How does a small helical protein grip a surface where greasy side chains sit among charges and exposed backbone? Covering the nonpolar parts sheds water, but polar groups buried along the way need new partners. That is the problem at this largely helical site on bacterial RuvC, the endonuclease that resolves Holliday junctions.

The target sequence is: MKVLGVDPSCRSTGYGIVEQGEGGKLRALEFGAIPVSRKHSLAQTLSIVHSRITSLISEFLPDVVSMEAVFYAQNVRSAFKLGAVRGVVMLAAESSGVPVVEHSATEIKLAVTGFGRASKESVQKMVKIALALSETPHPDDASDALAAAICHLNTEKLRAQVKASYEAQSAGRG

The starting design is a 66-residue minibinder: MDEELIRQIVRAIRELDPDIDVSDEEIERAARIVIRYYREQLGIEATPEKLKNYVPFIVYIIRELR

Modelled complex:
Amino acid sequence: MKVLGVDPSCRSTGYGIVEQGEGGKLRALEFGAIPVSRKHSLAQTLSIVHSRITSLISEFLPDVVSMEAVFYAQNVRSAFKLGAVRGVVMLAAESSGVPVVEHSATEIKLAVTGFGRASKESVQKMVKIALALSETPHPDDASDALAAAICHLNTEKLRAQVKASYEAQSAGRG
Amino acid sequence: MDEELIRQIVRAIRELDPDIDVSDEEIERAARIVIRYYREQLGIEATPEKLKNYVPFIVYIIRELR
Repeated sequence: MKVLGVDPSCRSTGYGIVEQGEGGKLRALEFGAIPVSRKHSLAQTLSIVHSRITSLISEFLPDVVSMEAVFYAQNVRSAFKLGAVRGVVMLAAESSGVPVVEHSATEIKLAVTGFGRASKESVQKMVKIALALSETPHPDDASDALAAAICHLNTEKLRAQVKASYEAQSAGRG
Repeated sequence: MDEELIRQIVRAIRELDPDIDVSDEEIERAARIVIRYYREQLGIEATPEKLKNYVPFIVYIIRELR
């Protein structure tokens, strides 16, 4: 399974592509940030993000796009801008035939560190360890995008194991 | 061993989400799988002190199986 994690923010959009190989080992195929200029209009920013996410999907062929769920924003203007960027990422994924999933900040922290109130620094450290990276991914948006991807991979593996356990029990009835 | 911790987790899950649509046996199976994940992937041993971490994660894992 290959997951494209995406972390939109007001300043940039982080991305990270994580693959789960045999034995459940995770590796990063590519990660970074989509830079946007303060000189860009919102429409120009959305076009850049759409184009870059579409290109990443075409190049790496992820099975799913994973994002952090956002329920609250600090102010109305930031909420609209963030929502527009998130909407463009979702549009790019759906237009490419790739489903989008969302995970809460707490769910990501639990899946990556085992602690739902973990600091950002703890999450970044565990991302580095889980992916066997030589240094913490930069910018922070890239680390957060990788965390969203790791969360999905670990969660789906655990869910598959639990589901298999339930089906084995049900088959014994029959 | 883990048996008393598993029973505590089942009770805590039933208190947190009384309407969860799985049996106690199913919760126990999920709990054992998640506890193994904590040990093997995160290096975290299962203890009663960490109950608050296990319960919400187990609910999160089970929730999407419906």

All structures and binding effects here are computed by a model, with none measured at the bench. Each candidate makes one replacement in the binder and is compared with the working design, the best one so far.

## Asparagine 53

What does one extra methylene do in N53Q? It is predicted to weaken binding sharply. N53, in the binder's third helix, rests against F115 in a target loop, and the glutamine version cannot be placed with confidence. The longer side chain may not fit there, though an uncertain structure cannot show this.

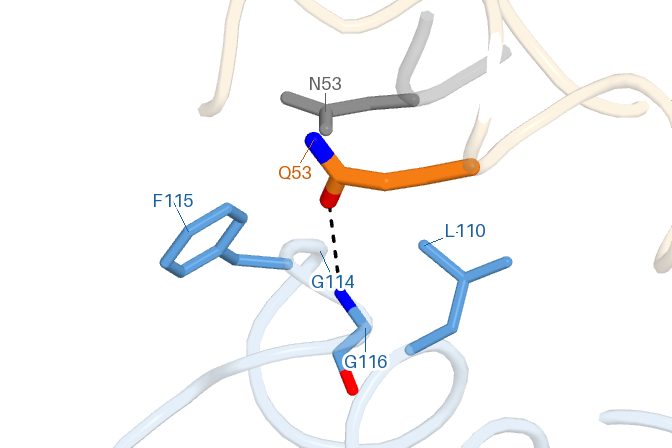
N53Q beside target L110, G114, F115 and G116, with the old side chain gray, the new one orange and target residues blue. In every panel, a dashed line is a polar contact in that particular model; only those that persist from model to model count as bonds in the text.

## Tyrosine 60

Can the third helix spare a hydroxyl, as in Y60F? The result is a predicted loss. The tyrosine lies against target E107 and T155 and hydrogen bonds to H103. Phenylalanine cannot make that bond, a plausible cause, although its own placement is uncertain.

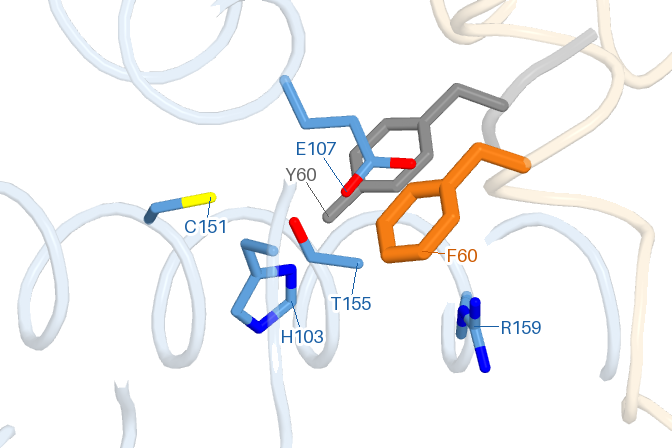
Y60F with target H103, E107, T155 and R159.

## Tyrosine 37

What about the same change in the second helix, Y37F? This is predicted to improve binding. The tyrosine hydrogen bonds to target N154 and the backbone of A111. Phenylalanine gives up those bonds but keeps the ring against N154 and L158, while binder Y60 gains a hydrogen bond to target E107. Perhaps the hydroxyl's bonds did not repay the cost of taking it out of water. Y37F enters the working design.

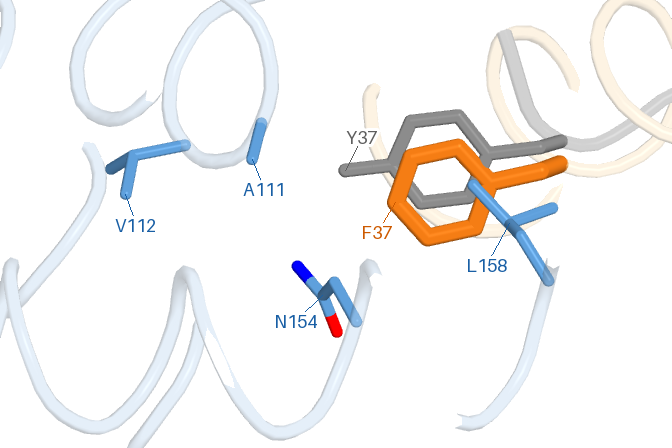
Y37F with target A111, N154 and L158.

## Phenylalanine 57

How does a larger ring fare in F57W? A large loss is predicted. Both rings, projecting from the third helix, touch target L110, A111 and L158, so the contacts do not explain the difference. Tryptophan may simply be too bulky for this nonpolar patch.

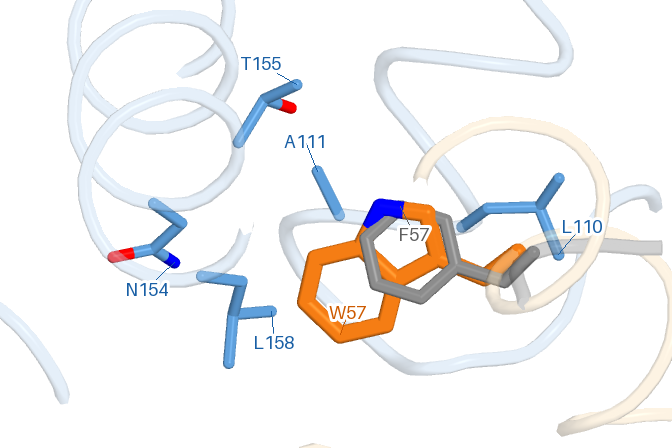
F57W with target L110, A111 and L158.

## Leucine 42

Does L42K, at the end of the second helix, make a difference? It is predicted to impair binding severely. Leucine only grazes target L110, V112, T113, G114 and M126, and lysine leaves the binder's position in doubt. A charge may be costly in these mostly nonpolar surroundings.

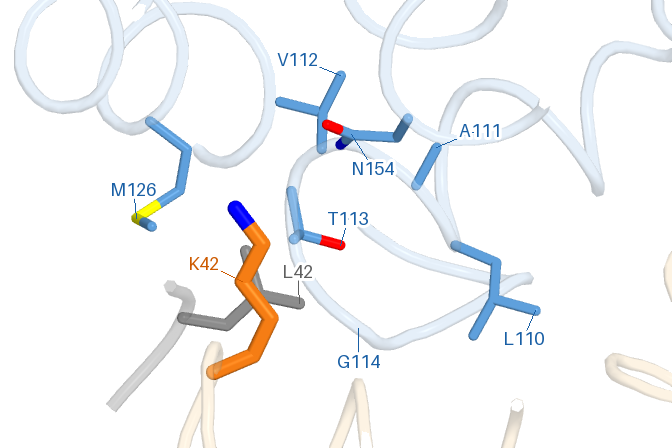
L42K with target L110, V112, T113, G114 and M126.

## Arginine 29

What happens when a ring replaces a charge in R29Y? Predicted binding weakens. From the second helix, arginine lies along target Y166 and Q169 and hydrogen bonds to S165 and Q169. Tyrosine keeps all of this except the bond to S165, which may account for the loss.

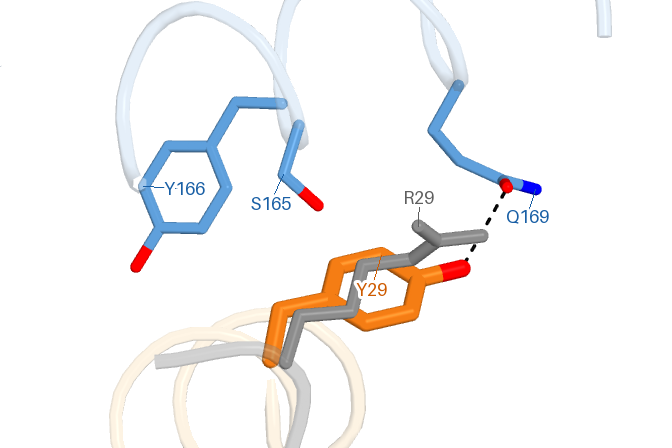
R29Y with target S165, Y166 and Q169.

## Isoleucine 61

How much does one carbon matter in I61V? Removing it brings a large predicted loss. Isoleucine, in the third helix, nestles against target T155, L158 and R159. The valine complex is too uncertain to read, but a shorter side chain could leave this space underfilled.

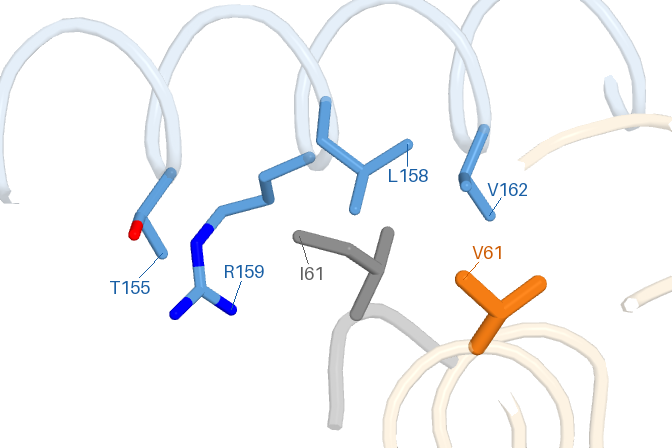
I61V with target T155, L158 and R159.

## Arginine 66

What does R66F do at the binder's tail? It is predicted to impair binding, though neither residue touches the target consistently. Binder E64 gains a salt bridge to target R159, while binder E25, E26 and R29 lose hydrogen bonds to target Q169, Y166 and S165, respectively. The effect appears indirect.

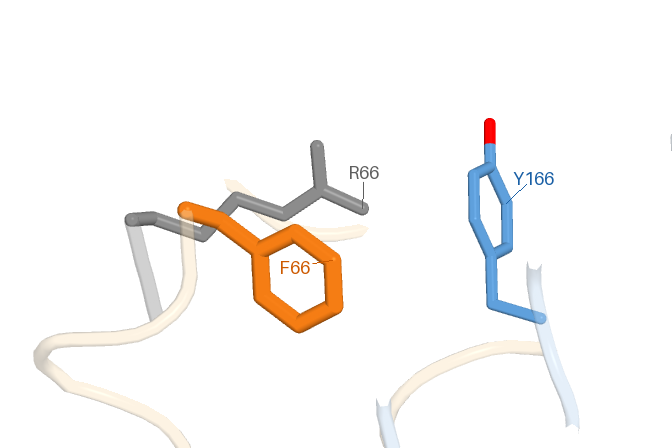
R66F with target Y166.

## Glutamate 26

What follows from reversing a charge with E26R? Here the model predicts a gain. Like glutamate, arginine rests against target Y166 and hydrogen bonds to it through the binder's backbone. It also reaches target S170 with a new hydrogen bond, although binder R29 loses its bond to target Q169. A longer hydrogen bond donor seems to suit this part of the second helix, and E26R is carried forward.

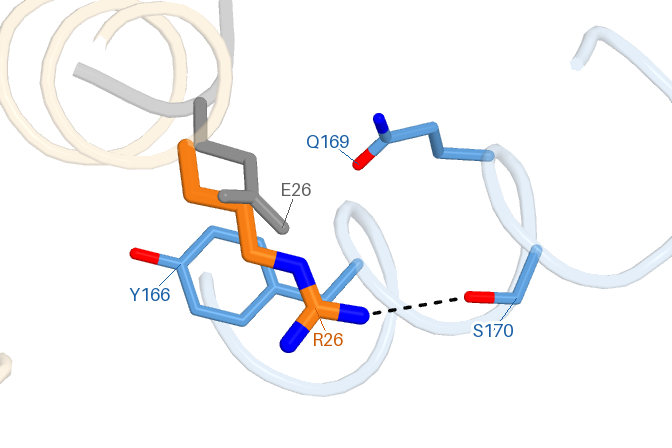
E26R with target Y166, Q169 and S170.

## Isoleucine 44

Does moving a branch matter in I44L? Predicted binding is essentially unchanged. Either side chain reaches from the binder's loop to target G114, suggesting some tolerance of shape. The working design keeps isoleucine.

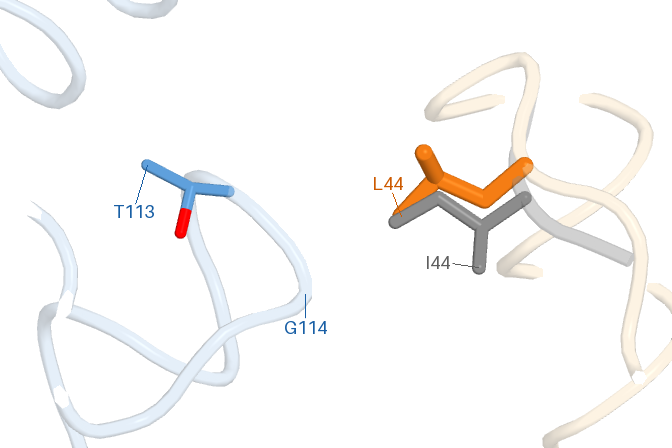
I44L with target T113 and G114.

## Lysine 50

What comes of removing a charge with K50M? It is predicted to strengthen binding. Lysine, in the third helix, has no lasting contact with the target, whereas methionine settles against target F115. Binder I44 now meets that ring too, binder Y38 hydrogen bonds to the backbone of target G114, and binder R29 leans against target S165. Covering the aromatic ring with a flexible, nonpolar side chain probably helps. K50M joins the working design.

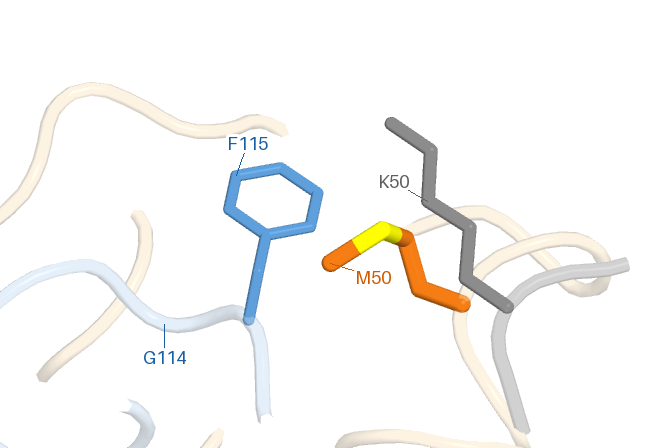
K50M with target G114 and F115.

## Tyrosine 38

How does the second helix take Y38W? The predicted loss is large. Tryptophan still touches target G114 and adds L110, but lacks tyrosine's hydrogen bond to the G114 backbone. The salt bridge from binder R63 to target E107 also goes, as does binder P56's contact with target L110. Extra surface apparently cannot replace tyrosine's particular fit.

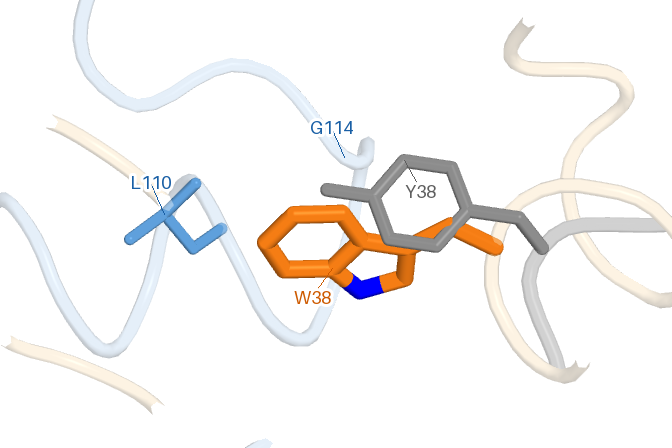
Y38W with target L110 and G114.

## Back to position 61

What does a long, charged side chain do in I61R? It is predicted to weaken binding greatly. Isoleucine's contacts with target T155 and L158 disappear, the new positive charge lies close to target R159, and the binder shifts. Repulsion is a likely contributor. Together with valine, this suggests a need for a nonpolar side chain of just the right size.

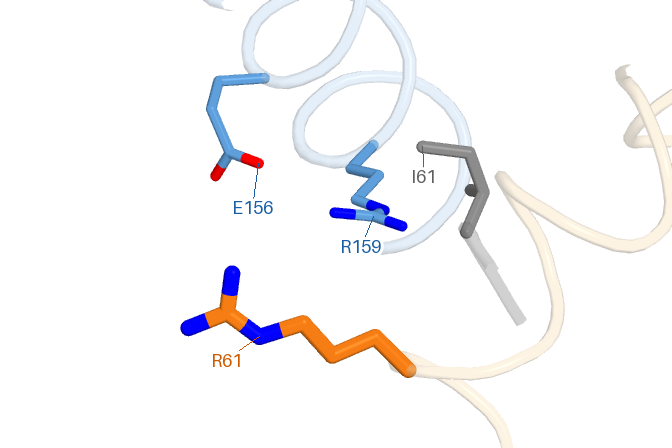
I61R with target E156 and R159, the old binder overlaid on the new pose.

## Back to position 60

How does Y60K compare with tyrosine? Predicted binding is far weaker. Lysine forms a salt bridge with target E107 but gives up the contact with T155 and the hydrogen bonds to H103 and R159. Neither replacement at this position offers both ring and hydroxyl, so the combination may be what counts.

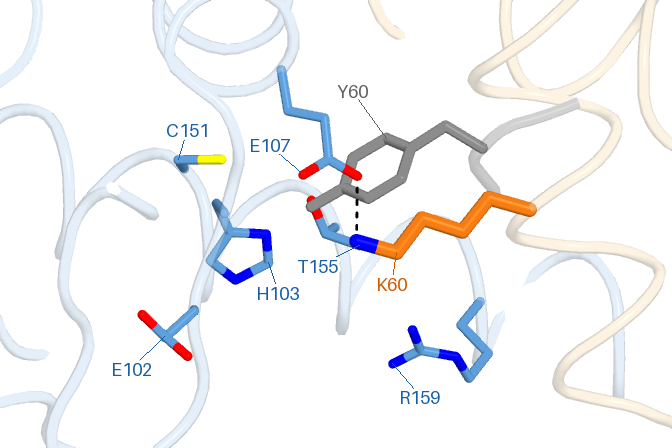
Y60K with target H103, E107, T155 and R159.

## Back to position 29

What is the effect of shortening the side chain with R29S? There is little predicted change. Serine gives up arginine's broad contact with target S165, Y166 and Q169, yet hydrogen bonds to S165 and Q169. Since tyrosine lost the S165 bond, that link may matter more than bulk. The working design retains arginine.

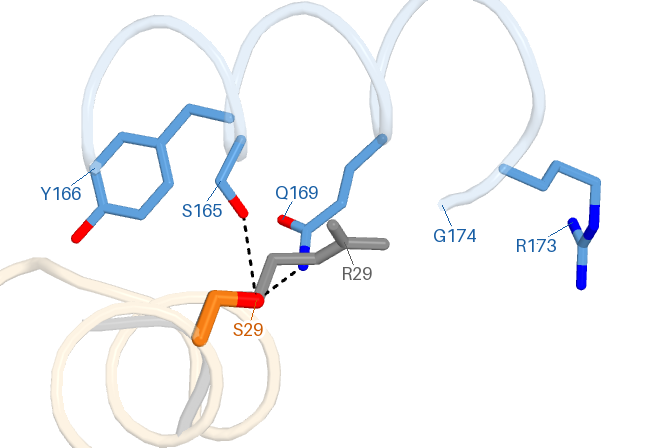
R29S with target S165, Y166 and Q169.

## Back to position 38

Can a smaller hydroxyl-bearing residue serve in Y38T? This is predicted to impair binding heavily. Threonine only brushes target G114, and the hydrogen bond to its backbone is gone, as with tryptophan. Tyrosine probably has the length and geometry to deliver a hydroxyl there.

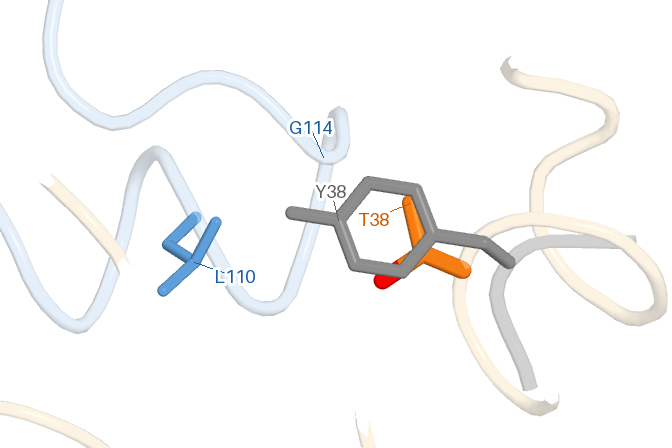
Y38T with target L110 and G114.

## What this target wants

The best design carries E26R/Y37F/K50M. It has a confidently modelled interface and a large predicted gain over the start.

Its sequence is: MDEELIRQIVRAIRELDPDIDVSDERIERAARIVIRFYREQLGIEATPEMLKNYVPFIVYIIRELR

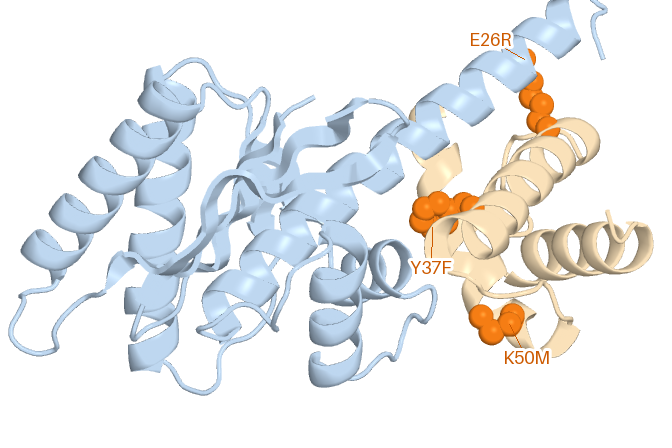
The final complex, with the target pale blue, the binder pale orange and side chains that differ from the start as orange spheres.

The predictions favor a closely fitted nonpolar center: binder F37, F57 and I61 around target L158, with binder M50 and I44 covering target F115. They favor tyrosine at binder positions 38 and 60, where a ring accompanies a hydrogen bond to target G114 or H103. Along the target's last helix, they prefer arginine to glutamate at binder position 26, and accept arginine or serine at 29, both able to bond to target S165.

The same predictions argue against enlarging binder N53 or F57, shrinking I61, putting a positive charge at 42, 60 or 61, or placing phenylalanine at the tail. A new salt bridge or a bigger ring is no assurance of a predicted gain here, and each hydroxyl has to be judged in its own surroundings.